# Fitting an antibody Fv to a putative selenoprotein from Halosimplex

The target was a putative selenoprotein from Halosimplex, possibly a single domain of it, and the binder was an antibody Fv. All structures and outcomes here were predicted, and none rests on a binding measurement.

Target sequence: MTTVTLTYCVPCGFRERALDTQQAILTSLEGQIDRFELVMGDHGVFRVEVGDEIVYDKERDTFDIDAIVRTVRGEL

Starting design: VH: EVKLVESGGGLGQPGGSLRLSCATSGFTFSSYDMNWARQPPGKALEWLGFILSISLKETTEYSASVKGRFTISRDNSQGILYLQMNTLRAEDSATYYCARQDRVPLDYWGQGTSVTVSS VL: DVLMTQTPLSLPVSLGDQASISCRFSQSSLSNNLRRFFEWYLQKSGQSPKLLIYKASKRASGVPDRFSGSGSGTDFTLKISRVEAEDLGVYYCFQNLYKSATFGGGTKLEIK

A model of the two together, with the target as the first chain:
Amino acid sequence: MTTVTLTYCVPCGFRERALDTQQAILTSLEGQIDRFELVMGDHGVFRVEVGDEIVYDKERDTFDIDAIVRTVRGEL
Amino acid sequence: EVKLVESGGGLGQPGGSLRLSCATSGFTFSSYDMNWARQPPGKALEWLGFILSISLKETTEYSASVKGRFTISRDNSQGILYLQMNTLRAEDSATYYCARQDRVPLDYWGQGTSVTVSS
Amino acid sequence: DVLMTQTPLSLPVSLGDQASISCRFSQSSLSNNLRRFFEWYLQKSGQSPKLLIYKASKRASGVPDRFSGSGSGTDFTLKISRVEAEDLGVYYCFQNLYKSATFGGGTKLEIK
């Protein structure tokens, strides 16, 4: 069972960015994903995980949707 | 057994065109990204571009050195990768390799085909 | 554009020596995912390149354990613990995270 999790900070106003990121991932990869979870968080979080692997973290990575999609695919 | 075999190399003229092919077998071609690279005689490898798998919409990207002149395409039904080389220059003289990308690494490479562009 | 500096360009060794090859990525990249898209290739004389290491530190199938890769951020190293004759050739680092993938300039591992 392959789960992709996108956690985003609600009070930071990251909802539109989170939905855009989810749409990009699903558009290309939904056939390889069993579960996609959106998780509401706080304290500036914006993170994408494939299972236990963090593949994007706003605090350490440049935001680039194409790179995120390729990284998610690499971990599926 | 995974195999990649390049062909279509030879002599070209400045400003002319050549089309290289990479015939593949032993894997589900449409599920893999494919790359082209080249190596001028006695020089380092240079990445030229990729074409992604069907799942990533066969998106292409190119190195700055060839963008606008070269086009990568694929025939998924026949398992053939192509490199269309237009507006050839003397600096395009090299051995050209195709390589399969297994999600991230270039895990299988062809033997290469030689291109010489006369000055 | 992304710059990748590979050193040394030539590495003369005796068989049995340890060898170390470095690759440094330009500071214009801020992604910590570079290691996931960082690889080492070996090209022996007259042959096409062969994958040695992927994800900065994982050995490809059939690669002996005397090869080890390490690094994070923008600095990566390939080590060969005891060089054998079959290890001679040109080593290339490679990154494929951003749209413009890049090989390093190569390191020729050769006998003194």

Residues are numbered sequentially along each chain, without an antibody numbering scheme.

The starting design sat across a target helix and a neighbouring strand and loop. Heavy-chain Asp33, Ser53, Leu56 and Arg103 gathered around the target's helical Arg73, while heavy-chain Phe50 and light-chain Phe37 rested against target Arg70. The light chain's CDR-L1 stretched from target Glu53 to Asp61, and light-chain Arg36 and Lys55 paired with target Glu75. Each round was compared with the incumbent, the best design up to that point.

## Round 1: heavy-chain Glu33

Carrying glutamate in place of heavy-chain Asp33, the binder was predicted to bind worse than the incumbent. The CDR-H1 aspartate had formed a salt bridge with target Arg73. Glutamate keeps the charge but reaches farther, which may have spoiled the fit, although no reliable pose emerged to show this.

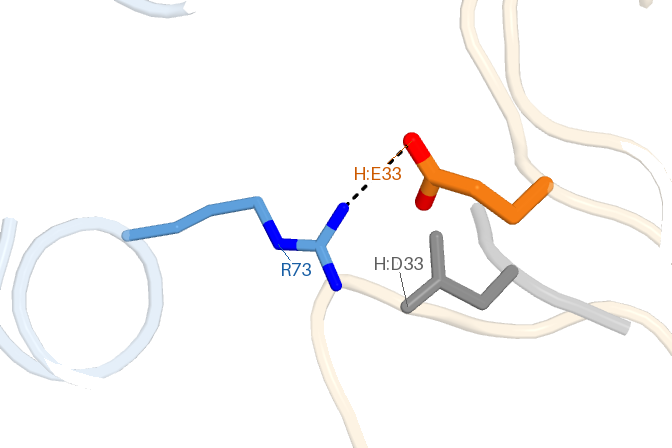
Glutamate (orange) in place of heavy-chain Asp33 (gray), with target Arg73 (blue). Throughout, dashed lines are the polar contacts of just the one model drawn; the description keeps to bonds found in a majority of the models.

## Round 2: heavy-chain Lys103

The variant with lysine in place of heavy-chain Arg103 was expected to bind less tightly than the incumbent. This CDR-H3 arginine had lain against target Gly74 and hydrogen-bonded to target Arg73 and the backbone of Leu76. Lysine offers fewer hydrogen-bonding directions, but its placement was too uncertain to establish a cause.

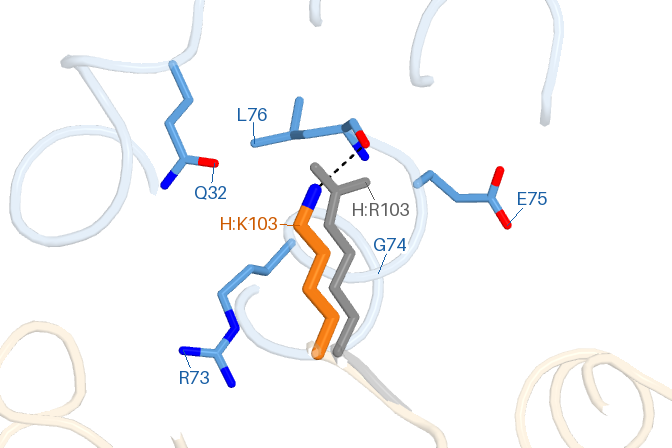
Lysine in place of heavy-chain Arg103, with target Gln32, Arg73, Gly74, Glu75 and Leu76.

## Round 3: heavy-chain Tyr50, light-chain Ile30 and Ser96

Tyrosine in place of heavy-chain Phe50, with isoleucine and serine in place of light-chain Leu30 and Asn96, lowered predicted affinity. Phe50 had packed against target Arg70, Asn96 had bonded to it through its own backbone, and Leu30 had only grazed the target's Arg60 loop. Without a dependable pose, the loss could not be traced.

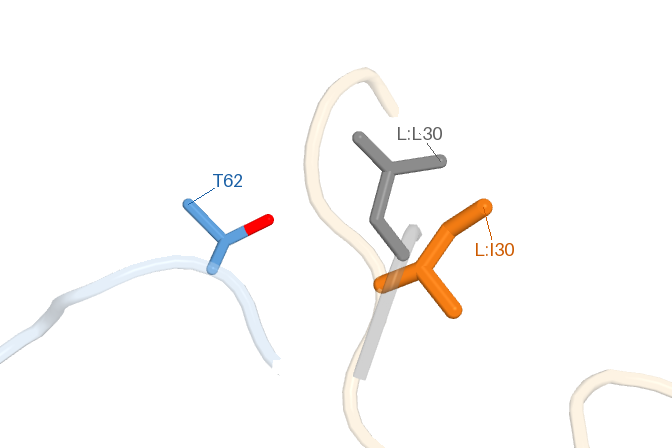
Isoleucine in place of light-chain Leu30, with target Thr62.

## Round 4: light-chain Asp31

Aspartate in place of light-chain Ser31 left predicted binding about where it was. The serine had merely brushed target Arg60 and Asp61, so little may have been at stake, though the variant's pose was doubtful. The starting design remained the incumbent.

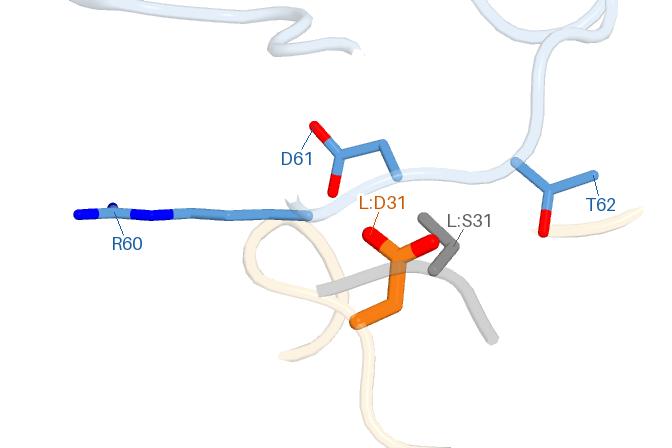
Aspartate in place of light-chain Ser31, with target Arg60, Asp61 and Thr62.

## Round 5: heavy-chain Glu55

Judged against the incumbent, the variant with glutamate in place of heavy-chain Ser55 had a firmer predicted hold. The CDR-H2 serine had hardly reached target Ser28 and Arg73. Glutamate packed against Arg73 and formed a salt bridge with it, hydrogen-bonded to target Gln32, and engaged Ser28 through its own backbone. Its length and charge apparently let it tie these helical residues together.

The change was kept, even though heavy-chain Arg103 moved off target Gly74 and close to the like charge of Arg73.

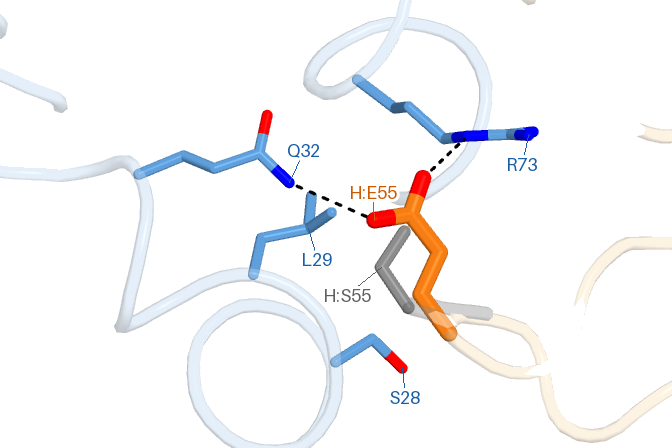
Glutamate in place of heavy-chain Ser55, with target Ser28, Leu29, Gln32 and Arg73.

## Round 6: heavy-chain Lys103

Carrying lysine in place of heavy-chain Arg103, now alongside Glu55, the binder was predicted to bind like the incumbent. Arginine had hydrogen-bonded to target Gln32 and the backbone of Arg73, while pressing against the latter's positive side chain. Lysine gave up Gln32, escaped that crowding, and bonded to Arg73 and the backbone of target Leu76. The trade seemed even, unlike in round 2, suggesting that context mattered. Arginine stayed.

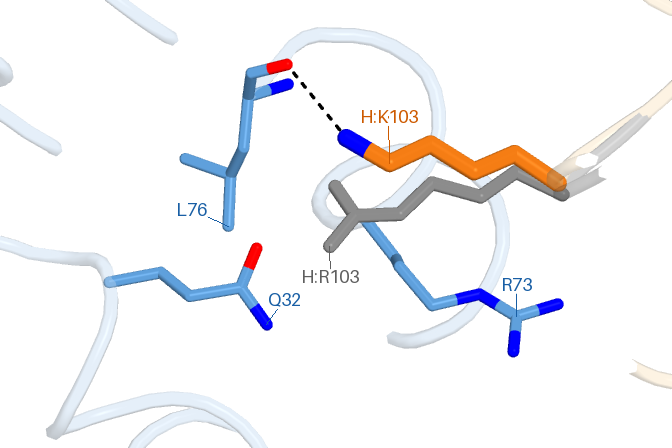
Lysine in place of heavy-chain Arg103, with target Gln32, Arg73 and Leu76.

## Round 7: heavy-chain Gln33, light-chain Lys30 and Thr55

The variant with glutamine in place of heavy-chain Asp33, and lysine and threonine in place of light-chain Leu30 and Lys55, was expected to bind far less tightly. Asp33 and Lys55 had formed salt bridges with target Arg73 and Glu75, which neutral replacements cannot do. Lys30 also added positive charge near target Arg60. Any of these could have contributed, and no trustworthy pose was found.

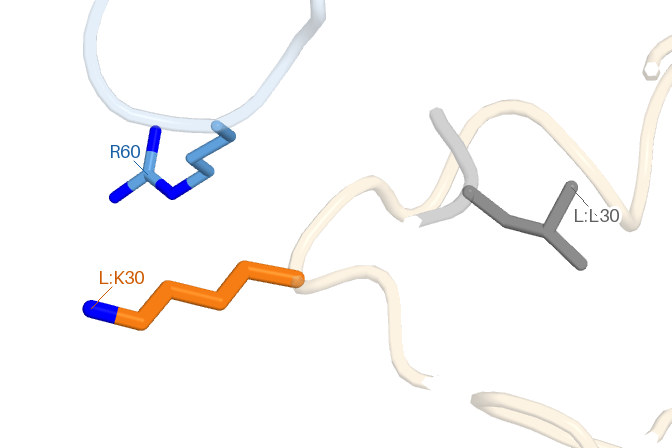
Lysine in place of light-chain Leu30, overlaid on the earlier design's pose, with target Arg60.

## Round 8: light-chain Phe30, Ser32 and Arg37

Phenylalanine, serine and arginine in place of light-chain Leu30, Asn32 and Phe37 raised predicted affinity greatly. Phe30, like the leucine, scarcely met target Arg60. Ser32 lost the asparagine's packing on Arg60 but added a side-chain hydrogen bond to target Asp61. Arg37 kept the phenylalanine's contact with target Thr71 and exchanged packing on target Arg70 for a bond to its backbone, despite their like charges.

Nearby, light-chain Arg35 gained a salt bridge with target Glu53, while bonds to the backbone of target Ile54 and Val55 lapsed. The benefit could not be assigned to any one change, and all three CDR-L1 changes went forward.

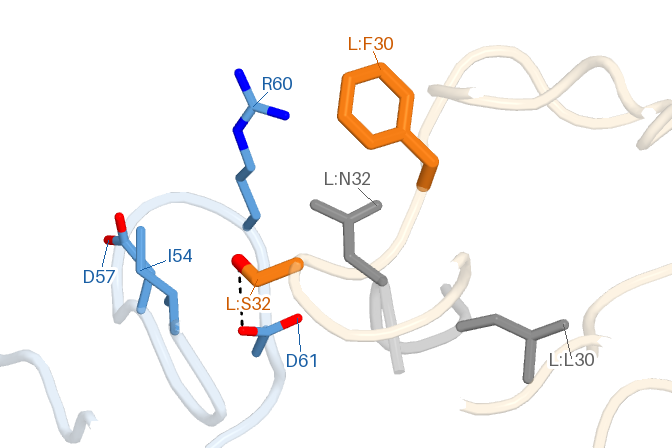
Serine and phenylalanine in place of light-chain Asn32 and Leu30, with target Ile54, Asp57, Arg60 and Asp61.

## Round 9: heavy-chain Lys103 and Lys105, light-chain Asp96

Lysines in place of heavy-chain Arg103 and Pro105, with aspartate in place of light-chain Asn96, shifted predicted binding very unfavorably. Lys103 traded target Gln32 and Arg73 for Gly74 and Leu76. Asp96 gained a bond from its backbone to target Arg70, while heavy-chain Leu52 and Leu56 lost their packing there. Position 105 made no lasting contact either way, though removing proline may have loosened CDR-H3.

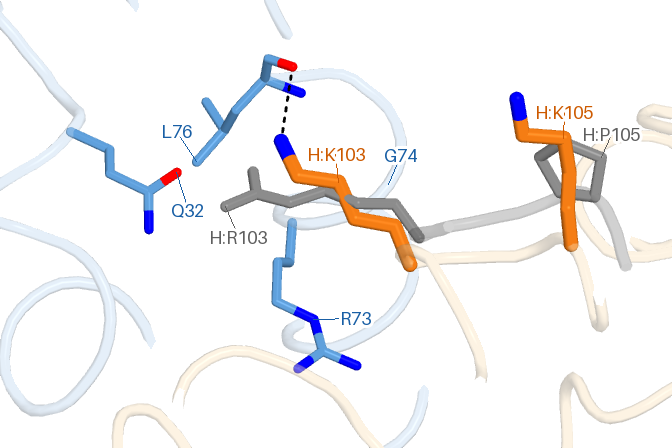
Lysines in place of heavy-chain Arg103 and Pro105, with target Gln32, Arg73, Gly74 and Leu76.

## Round 10: heavy-chain Ala53, light-chain Asp96 and Val98

With alanine in place of heavy-chain Ser53, and aspartate and valine in place of light-chain Asn96 and Tyr98, the predicted hold was firmer than the incumbent's. Ala53 surrendered a hydrogen bond to target Arg73, and Val98 lost the tyrosine's contacts with target Ala67 and Arg70. Where asparagine had only skimmed Arg70, however, Asp96 formed a salt bridge and a bond from its backbone.

That pairing plausibly offset the losses, but Asp96 had formed no such bridge in round 9 and was never tested alone. This variant became the incumbent.

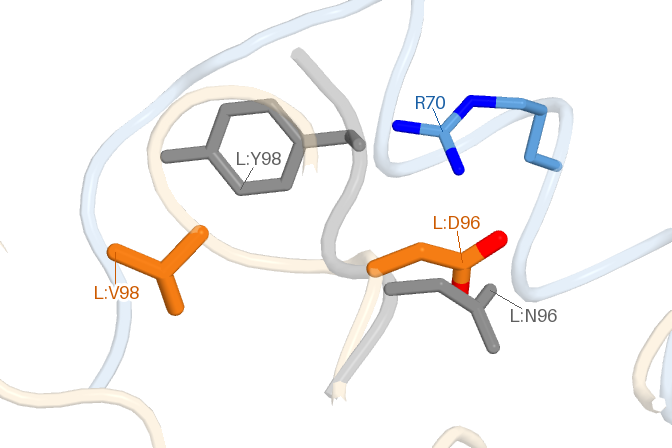
Valine and aspartate in place of light-chain Tyr98 and Asn96, with target Arg70 and the old binder overlaid on the new pose.

## Round 11: heavy-chain Arg55 and Phe103, light-chain His55

Carrying arginine and phenylalanine in place of heavy-chain Glu55 and Arg103, and histidine in place of light-chain Lys55, the binder was predicted to bind far worse. No credible pose emerged. Arg55 presumably faced target Arg73 with the same charge, Phe103 lacked arginine's hydrogen-bond donors, and mostly neutral histidine would be a weaker partner for target Glu75.

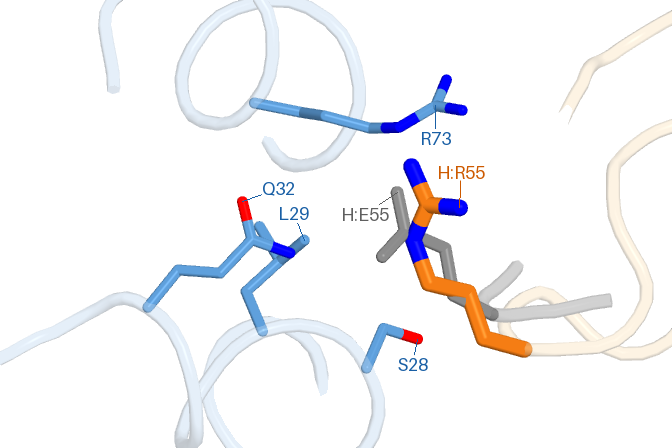
Arginine in place of heavy-chain Glu55, overlaid on the earlier design's pose, with target Ser28, Leu29, Gln32 and Arg73.

## Round 12: heavy-chain Met55 and Lys56, light-chain Val33

The variant with methionine and lysine in place of heavy-chain Glu55 and Leu56, and valine in place of light-chain Asn33, was expected to bind much less tightly. The heavy-chain changes removed an acid and added a base beside target Arg73. Valine lacked the amide with which Asn33 had linked target Asp61 and the backbone of Val55. The pose was unresolved, leaving each change's share unknown.

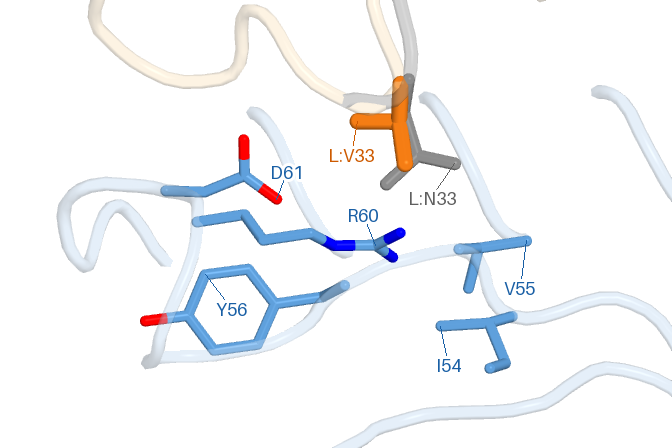
Valine in place of light-chain Asn33, with target Ile54, Val55, Tyr56, Arg60 and Asp61.

## Round 13: light-chain Glu36

Glutamate in place of light-chain Arg36 lowered predicted affinity sharply. Arginine had bridged target Glu53 and Glu75, packed on Val55 and bonded to the backbone of Ile54. An acid between those glutamates would probably be repelled, although the variant could not be placed with confidence.

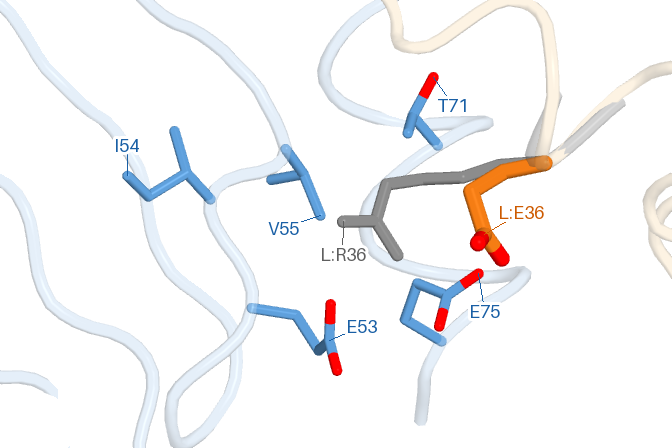
Glutamate in place of light-chain Arg36, overlaid on the earlier design's pose, with target Glu53, Ile54, Val55, Thr71 and Glu75.

## Round 14: heavy-chain Tyr50, light-chain Asp32 and Glu96

Tyrosine in place of heavy-chain Phe50, with aspartate and glutamate in place of light-chain Ser32 and Asp96, shifted predicted binding strongly for the worse. Tyr50 added a hydrogen bond to target Arg70, and Glu96 kept the salt bridge there but lost the backbone bond. Asp32 paired with target Arg60, while both it and light-chain Asn33 lost their bonds to target Asp61. Releasing Asp61 may have mattered, but the contacts did not clearly explain so large a drop.

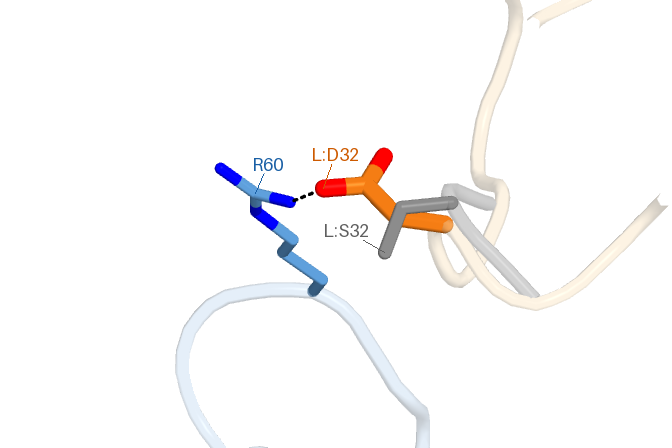
Aspartate in place of light-chain Ser32, with target Arg60 and the old binder overlaid on the new pose.

## Round 15: light-chain Tyr36

Judged against the incumbent, the variant with tyrosine in place of light-chain Arg36 had a predicted hold neither firmer nor looser. The salt bridges disappeared, but tyrosine hydrogen-bonded to target Glu53 and the backbone of Ile54, and extended its packing to target Ile54 and Thr71. Read with round 13, this suggested that a large hydrogen-bond donor could serve without positive charge. Arginine was retained.

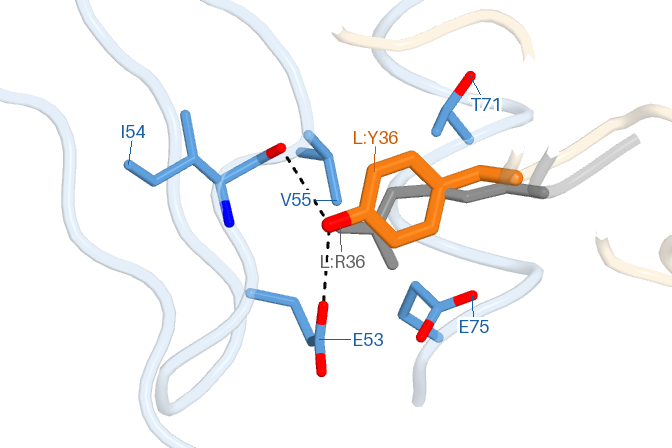
Tyrosine in place of light-chain Arg36, with target Glu53, Ile54, Val55, Thr71 and Glu75.

## Round 16: heavy-chain Leu55

Carrying leucine in place of heavy-chain Glu55, the binder was predicted to bind far worse. Leucine merely leaned on target Ser28, losing the bonds to that residue, Gln32 and Arg73. Heavy-chain Arg103 also lost its bond to the backbone of Arg73. As round 5 had suggested, the carboxylate seemed to be what this site rewarded.

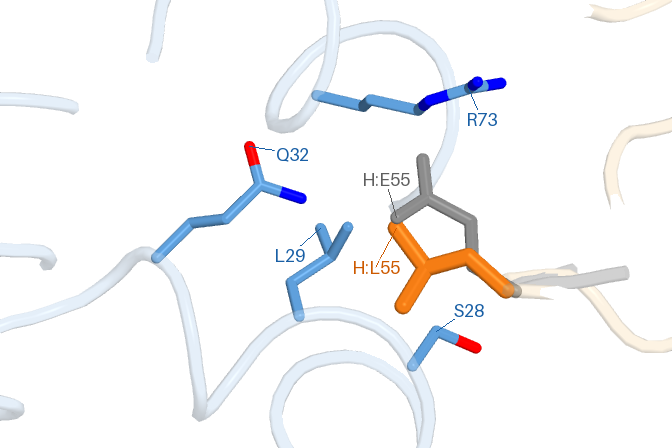
Leucine in place of heavy-chain Glu55, with target Ser28, Leu29, Gln32 and Arg73.

## Round 17: heavy-chain Tyr103

The variant with tyrosine in place of heavy-chain Arg103 was expected to bind much less tightly. Tyrosine still bonded to target Gln32 and packed on Arg73, but missed the latter's backbone. Arginine and lysine had each reached the target's backbone near the helix end, which a rigid ring may do less readily.

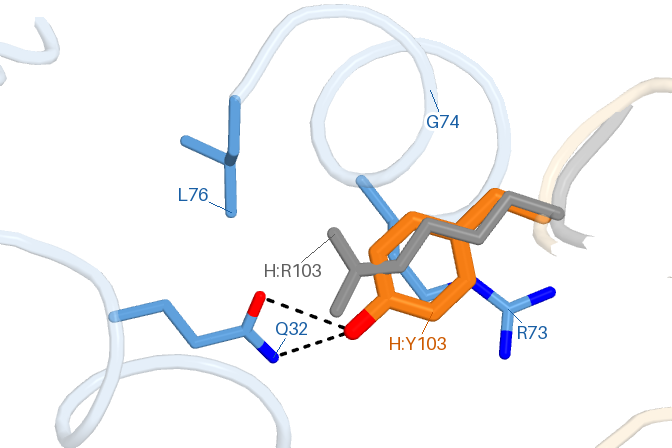
Tyrosine in place of heavy-chain Arg103, with target Gln32, Arg73, Gly74 and Leu76.

## Round 18: heavy-chain Phe56, light-chain Gly35 and Glu96

Phenylalanine in place of heavy-chain Leu56, with glycine and glutamate in place of light-chain Arg35 and Asp96, cut predicted affinity steeply. Phe56 spread from target Arg73 onto Val69 and Arg70, but Gly35 and Glu96 lost the salt bridges to target Glu53 and Arg70. Heavy-chain Glu55 also released target Ser28 and Gln32. The extra packing apparently could not repay these polar losses.

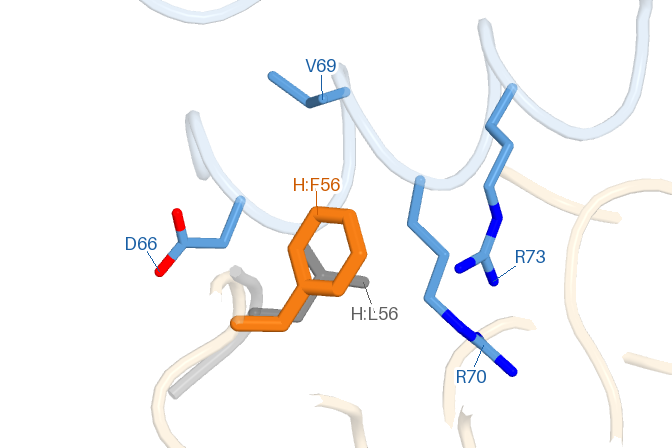
Phenylalanine in place of heavy-chain Leu56, with target Asp66, Val69, Arg70 and Arg73 and the old binder overlaid on the new pose.

## The final design

The best design was that of round 10, with a confidently modelled interface and far better predicted binding than the start. It carried heavy-chain Ala53 and Glu55 and light-chain Phe30, Ser32, Arg37, Asp96 and Val98.

Final sequence: VH: EVKLVESGGGLGQPGGSLRLSCATSGFTFSSYDMNWARQPPGKALEWLGFILAIELKETTEYSASVKGRFTISRDNSQGILYLQMNTLRAEDSATYYCARQDRVPLDYWGQGTSVTVSS VL: DVLMTQTPLSLPVSLGDQASISCRFSQSSFSSNLRRRFEWYLQKSGQSPKLLIYKASKRASGVPDRFSGSGSGTDFTLKISRVEAEDLGVYYCFQDLVKSATFGGGTKLEIK

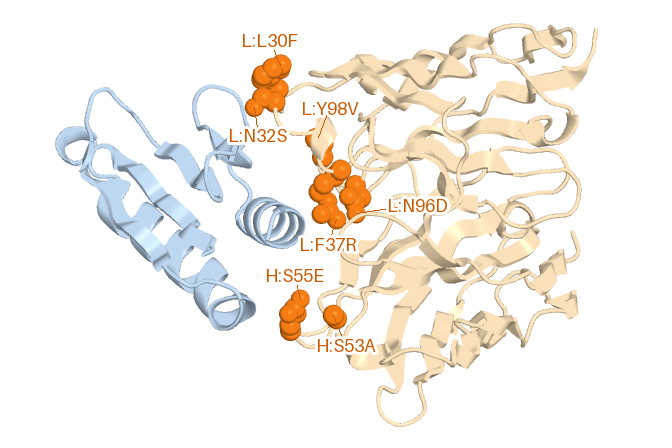
The final complex, with the target pale blue, the binder pale orange and side chains that differ from the start as orange spheres.

## What the target wanted from a binder

The predictions favored acids against the target's helical arginines. Heavy-chain Asp33 and Glu55 met Arg73, with the clearest evidence for Glu55, while light-chain Asp96 met Arg70. Heavy-chain Phe50, Leu52 and Leu56 supplied the surrounding packing. Heavy-chain position 103 did best with arginine, which lysine matched only once Glu55 was present.

Toward the target's Glu53 and Glu75, the favored design presented light-chain Arg35, Arg36 and Lys55, with tyrosine an equal alternative at 36. Small polar side chains at light-chain positions 31 to 33 held target Asp61, and light-chain Arg37 reached the backbone of target Arg70.

The predictions disfavored a longer acid at heavy-chain 33, leucine at heavy-chain 55, tyrosine at heavy-chain 103 and glutamate at light-chain 36. Combinations that removed established salt bridges or hydrogen bonds also often fared poorly, even when they brought new contacts elsewhere.